Researcher: The target is the bacterial medium/long-chain acyl-CoA thioesterase YigI: MQPMTKDELIATITQYFNEHIPFNKLVGIQVVEVNKDEVTLQCKMKPELIGNTLQKILHGGVTATMLDVAGGLVALIHTIDRITDADPKEIQRKLRKIGTIDMRVDYLRGGRGEVFTAKAEVIRHGQKIAVTRMHLVNDRNQDIAVGTATYIVG

The starting binder is a nanobody of 124 residues: EVQLLESGGGEVQPGGSLRLSCAASGFTFSDYAMSWYRQAPGKQREWVSYILVGGGAFYAESVKGRFTISRDNAKNTLYLQMSSLRAEDTAVYYCAKVTDVLEQLIRGRVHYVWGQGTLVTVKP

Which part of the target are we looking at?

Modeller: The site takes in the target's N-terminal loop from Met1 to Thr5, the helix from Asp7 to His20, the strand from Gln30 to Val34, and a helical patch of Pro88, Ile91, Gln92 and Leu95. Numbering is sequential along each chain, with no antibody scheme. All structures and effects on binding here are a prediction model's presumably reasonable guesses, not measurements.

Researcher: Each step builds on the best design so far. The first takes binder Tyr112 to Arg, in CDR3. Is that bad news for binding?

Modeller: The starting design has no reliable placement on the target, so Tyr112 has no contacts I can name. The news is neutral: predicted binding is about the same. With a positive side chain replacing the ring, the placement is still uncertain, and the substitution is not carried forward.

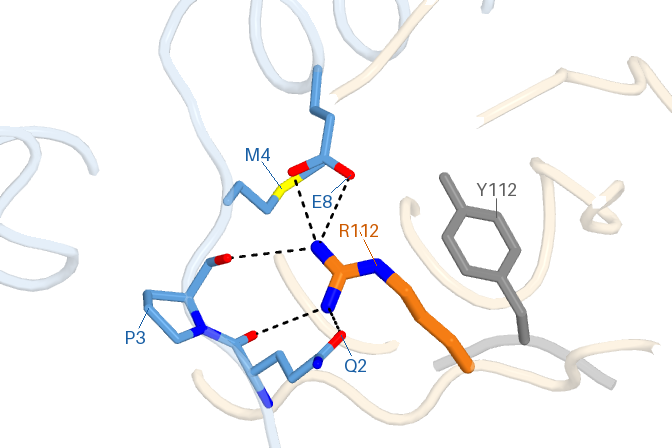
Binder Tyr112 to Arg, with the old side chain in gray, the new one in orange, and target Gln2, Pro3, Met4 and Glu8 in blue. In every panel, a dashed line is a polar contact in that particular model; some don't hold up in repeat predictions, and the text doesn't count them.

Researcher: Describe the effect of binder Val101 to Thr, also in CDR3.

Modeller: Decline, as predicted. Neither version settles into a dependable pose, so contacts cannot explain it. Threonine is close to valine in shape but trades a methyl for a hydroxyl, which suggests that this position prefers a nonpolar side chain. Val101 stays.

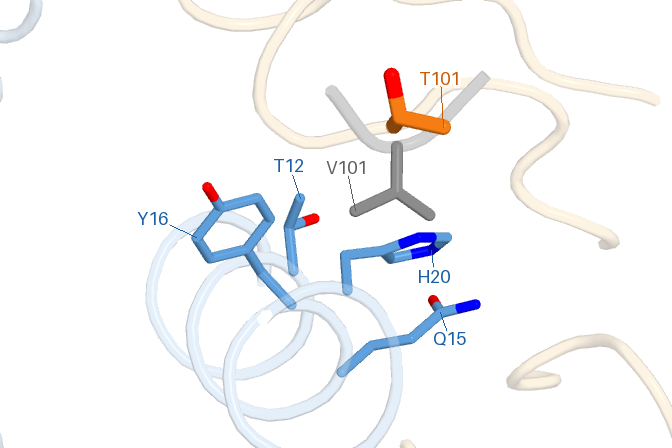
Binder Val101 to Thr, with target Thr12, Gln15, Tyr16 and His20.

Researcher: Does binder Leu52 to Phe, in CDR2, weaken or strengthen the association?

Modeller: It does neither in the prediction. The pose is unresolved before and after, so I can infer only that a larger hydrophobic residue is tolerated without any gain. Leu52 stays.

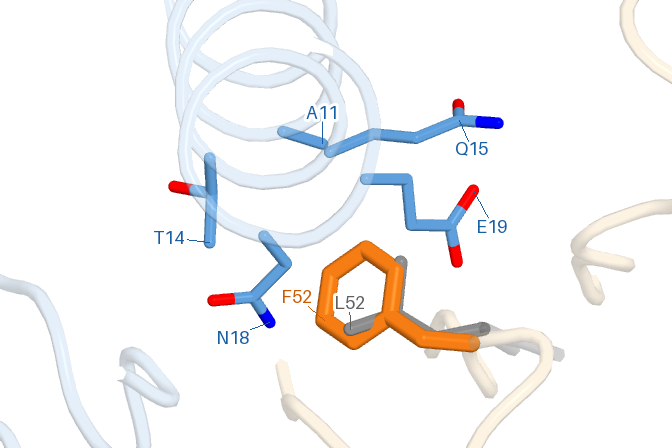
Binder Leu52 to Phe, with target Ala11, Thr14, Gln15, Asn18 and Glu19.

Researcher: Binder Tyr50 to Asp, in CDR2: keep or toss?

Modeller: Toss; predicted binding worsens. Again there are no trustworthy contacts for either residue. Aspartate removes a broad aromatic surface and adds a charge that is costly to bury, and either could matter.

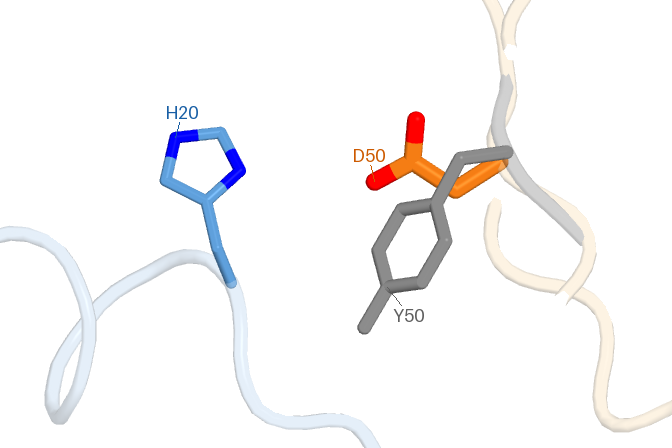
Binder Tyr50 to Asp, with target His20 and the old binder laid onto the new pose.

Researcher: Would binder Leu52 to Arg strengthen the grip?

Modeller: No, it weakens the predicted grip, and the starting design remains the best so far. The placement is still unclear. Since phenylalanine is tolerated here and arginine does worse, charge seems a likelier problem than size alone.

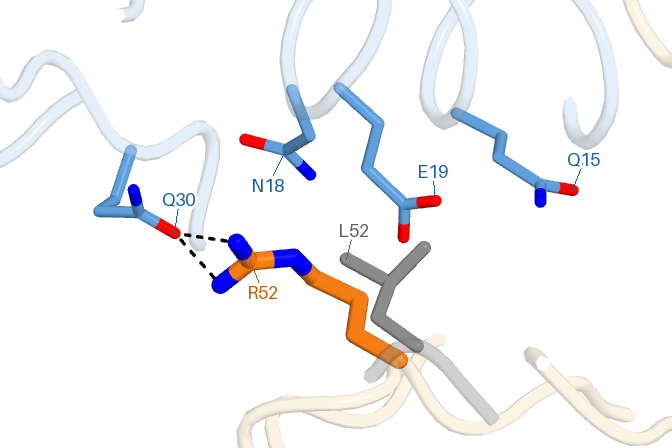
Binder Leu52 to Arg, with target Gln15, Asn18, Glu19 and Gln30.

Researcher: Does binder Gly56 to Leu, in CDR2, leave binding unchanged?

Modeller: Gly56 has no side chain and no identifiable partner. And no, predicted binding goes up by a large margin, making this the best design so far. The binder now takes a defined pose, with Leu56 resting against target Val31 and Val32. Leucine probably gives CDR2 a hydrophobic anchor on that strand, and replacing glycine may also make the loop less floppy.

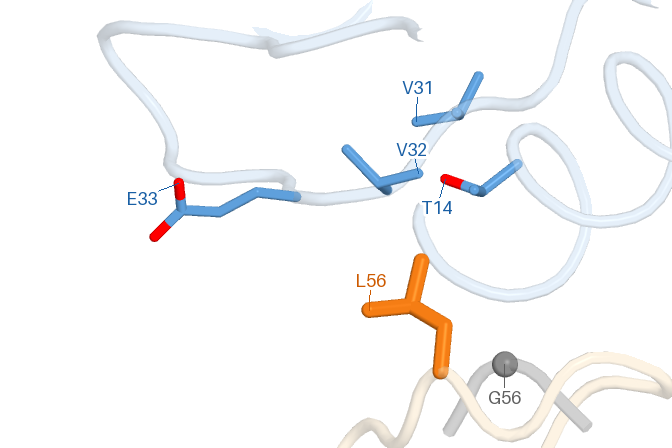
Binder Gly56 to Leu, with target Thr14, Val31, Val32 and Glu33.

Researcher: The next step pairs binder Phe58 to Leu, in CDR2, with Leu102 to Tyr, in CDR3. Is that bad news?

Modeller: Beforehand, Phe58 lies against target Ala11, Thr14 and Val34, while Leu102 only grazes target Tyr16. Yes, predicted binding suffers badly, and both substitutions are dropped. Leu58 keeps target Ala11 and Thr14 but loses Val34, and Tyr102 finds no lasting partner. Elsewhere, binder Trp47 gains contact with target Ala11, and binder Leu52 and the Val53 backbone engage target Asn18, without making up the loss. The phenylalanine ring may be needed to span helix and strand, but this step cannot divide the blame.

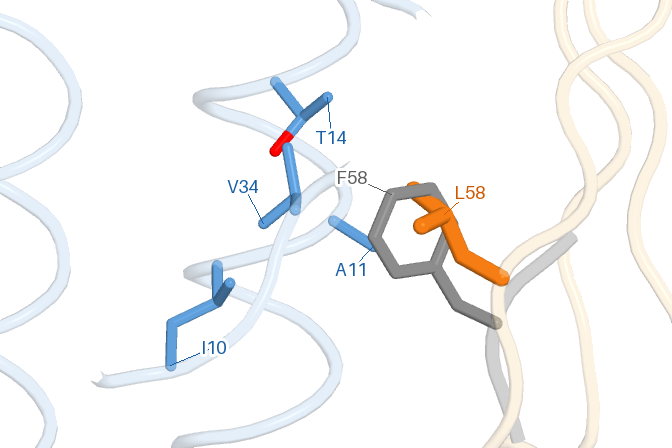
Binder Phe58 to Leu, with target Ile10, Ala11, Thr14 and Val34.

Researcher: Give me a verdict on binder Gly54 to Asn, in CDR2, together with Gly108 to Leu, in CDR3.

Modeller: Gly54 has no consistent contact, and Gly108 shares a backbone-to-backbone hydrogen bond with target Met4. The word is improvement, in predicted binding, and both substitutions are carried forward. Asn54 hydrogen bonds to target Gln30 and the backbone of target Val31. Leu108 retains the bond to Met4 and nestles among target Leu9, Pro88, Ile91 and Gln92. An amide suits the strand's polar groups, and a leucine suits that largely nonpolar patch, so either or both could be responsible.

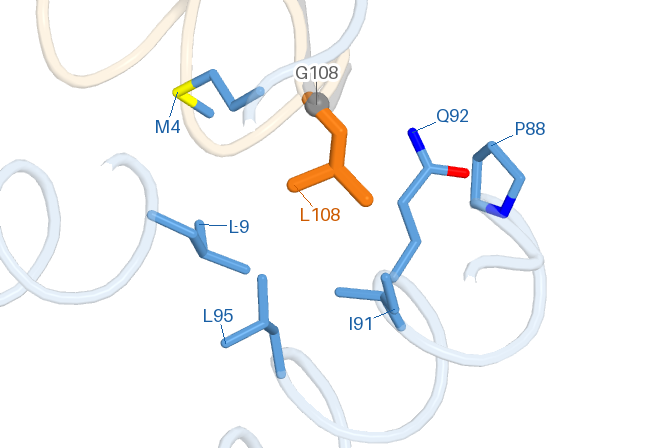
Binder Gly108 to Leu, with target Met4, Leu9, Pro88, Ile91, Gln92 and Leu95.

Researcher: Do binder Val53 to Asn and Leu56 to Ile, together in CDR2, weaken or strengthen the association?

Modeller: Val53 leans on target Glu19 and hydrogen bonds to it through its own backbone, while Leu56 covers target Val31 and Val32. The pair weakens the predicted association and is not kept. Both new residues hold the same partners, and binder Leu52 adds contact with target Asn18, so the contacts do not explain the decline. A subtler change in fit or loop shape is possible at either position.

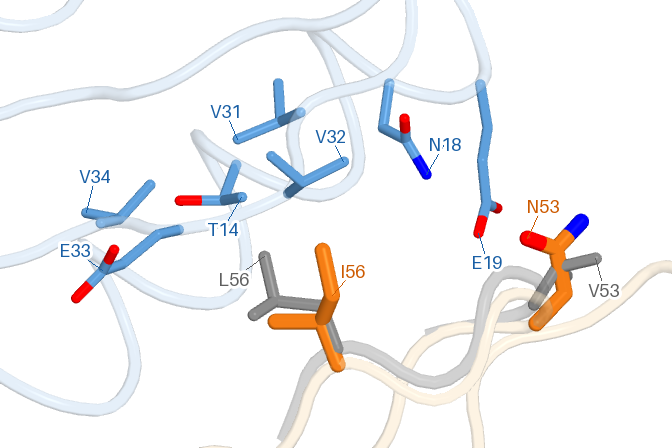
Binder Leu56 to Ile and Val53 to Asn, with target residues including Asn18, Glu19, Val31 and Val32.

Researcher: Binder Leu105 to Tyr, in CDR3: keep or toss?

Modeller: Leu105 sits against Thr12, Ile13 and Tyr16 on the target helix. Toss; modelled binding worsens. Tyr105 keeps target Tyr16 and reaches Leu76, but gives up Thr12 and Ile13. The effects spread: binder Leu108 loses its backbone bond to target Met4 and its contact with target Pro88, and binder Tyr37 no longer packs against target Glu8. New contacts appear, including a salt bridge from binder Lys64 to target Asp7, but do not compensate. The ring is probably too bulky for the leucine's place and shifts the binder.

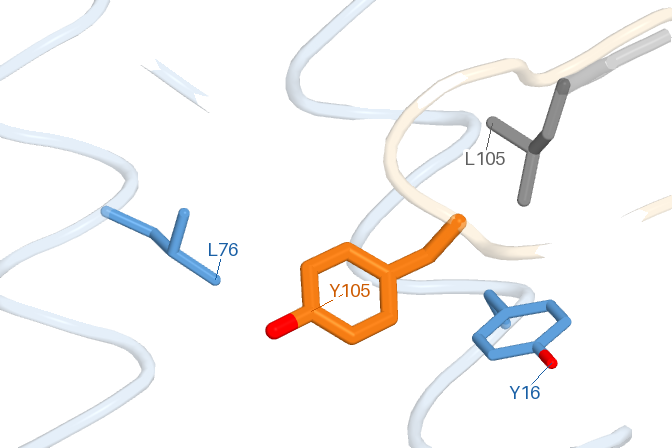
Binder Leu105 to Tyr, with target Tyr16 and Leu76 and the old binder laid onto the new pose.

Researcher: Would binder Gln104 to Met, in CDR3, strengthen the grip?

Modeller: Gln104 rests on target Met4. No, predicted binding stays roughly where it was, so glutamine remains. The methionine touches target Thr12 as well as Met4. Both side chains are long and flexible and may fill this space about equally well, so an added contact need not mean a better design.

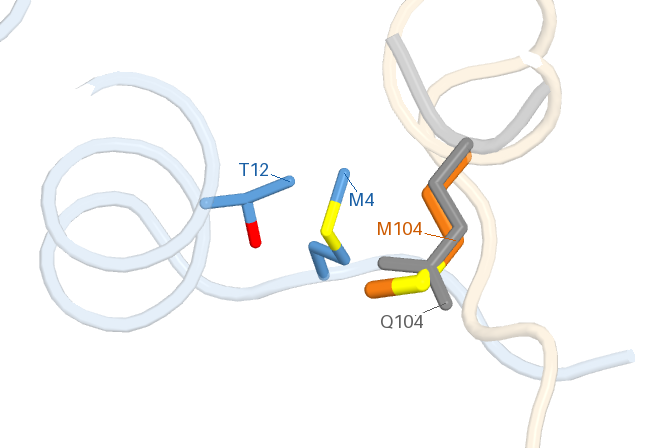
Binder Gln104 to Met, with target Met4 and Thr12.

Researcher: Does binder Tyr50 to Leu leave binding unchanged?

Modeller: In the best design so far, Tyr50 lies against target Ala11 and Gln15 and hydrogen bonds to the latter. Yes, predicted binding is essentially unchanged, and tyrosine stays. Leu50 keeps only Ala11, and binder Tyr112 loses its hydrogen bond to target Glu8. Meanwhile binder Trp47 and Leu52 pick up target Ala11 and Asn18, respectively, which may offset the losses. Given the earlier decline with aspartate, although in a different background, nonpolar bulk seems to matter more here than the hydrogen bond.

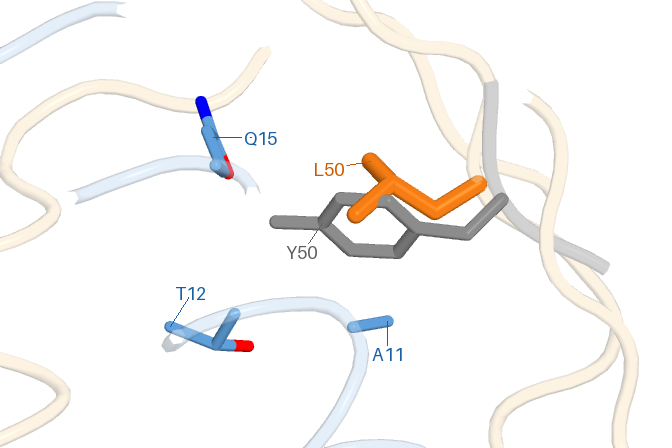
Binder Tyr50 to Leu, with target Ala11, Thr12 and Gln15.

Researcher: Is binder Phe58 to Ile, on its own, bad news for binding?

Modeller: Phe58 still spans target Ala11, Thr14 and Val34. Yes, predicted binding suffers, so phenylalanine stays. Ile58 reaches the same residues, and the shifts elsewhere match those of the neutral Tyr50 to Leu step, so the contacts alone give no explanation. A flat ring may cover this surface more fully than a branched aliphatic chain, which would also fit the decline of the pair containing Leu58.

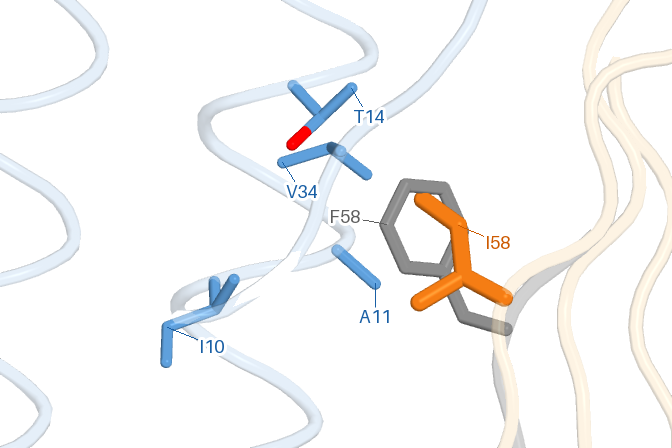
Binder Phe58 to Ile, with target Ile10, Ala11, Thr14 and Val34.

Researcher: What is your a verdict on binder Leu56 to His?

Modeller: Leu56 is the residue covering target Val31 and Val32. Decline, and the predicted drop is large, so leucine stays. His56 leaves both valines and lies against target Glu33 instead. Its polar ring seems a poor match for the valines, which supports reading this position as a hydrophobic anchor.

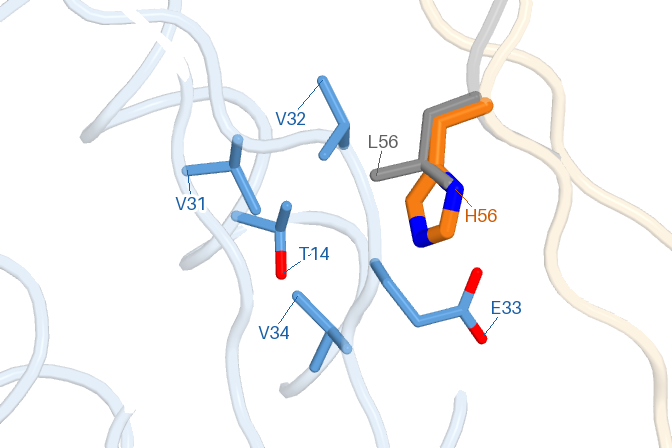
Binder Leu56 to His, with target Thr14, Val31, Val32, Glu33 and Val34.

Researcher: Does binder Val110 to Gly, in CDR3, weaken or strengthen the association?

Modeller: Val110 only brushes target Gln2, Met4 and Glu8. The substitution strengthens the predicted association and is kept. Gly110 itself makes just glancing contact with target Met1, Met4 and Glu8. The gains are elsewhere: binder Tyr37 now meets target Met1, binder Gln44 meets target Gln2, and binder Tyr50 meets target Glu8. Removing the side chain, or freeing the backbone, probably lets the target's N-terminus settle closer to the nanobody framework.

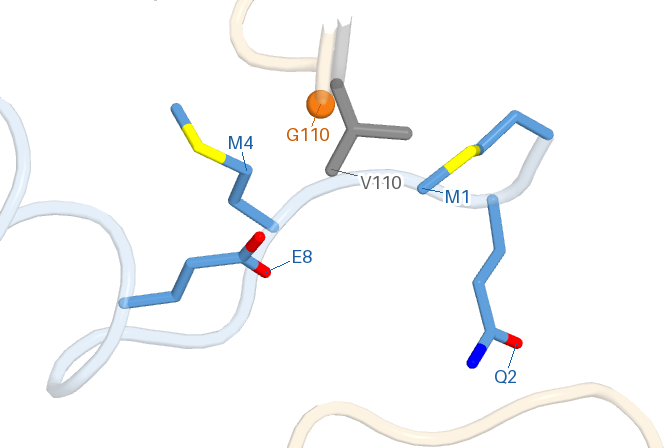
Binder Val110 to Gly, with target Met1, Gln2, Met4 and Glu8.

Researcher: Which design ranks best overall?

Modeller: The one carrying Gly54 to Asn, Gly56 to Leu, Gly108 to Leu and Val110 to Gly. Its predicted binding is far better than the start's, and its interface is modelled with confidence. Its sequence is: EVQLLESGGGEVQPGGSLRLSCAASGFTFSDYAMSWYRQAPGKQREWVSYILVNGLAFYAESVKGRFTISRDNAKNTLYLQMSSLRAEDTAVYYCAKVTDVLEQLIRLRGHYVWGQGTLVTVKP

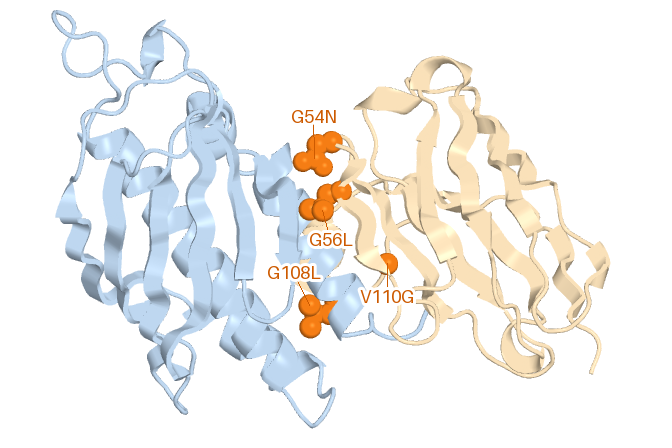
The whole final complex, with the target in pale blue, the binder in pale orange, and the side chains that differ from the start as orange spheres.

Researcher: What does this target want from a binder?

Modeller: The predictions favor hydrophobic side chains of the right shape along the target's first helix and the neighboring strand. The clearest case is binder Leu56 on target Val31 and Val32. They also favor the ring of binder Phe58 across target Ala11, Thr14 and Val34, and binder Val101 and Leu105 around target Thr12 and Tyr16. Binder positions 50 and 52 accept either leucine or the aromatic residue tried there.

At the edges, the favored design has binder Asn54 hydrogen bonding to the strand and binder Leu108 against target Leu9, Pro88 and Ile91, though these are supported only as a pair. Binder Tyr37 and Tyr112 hydrogen bond to target Glu8, and glycine at binder position 110 appears to leave room for the target's N-terminus.

On the binder, the predictions argue against the charges of Asp50 and Arg52, the polarity of Thr101 and His56, the bulk of Tyr105, and the loss of the ring at position 58.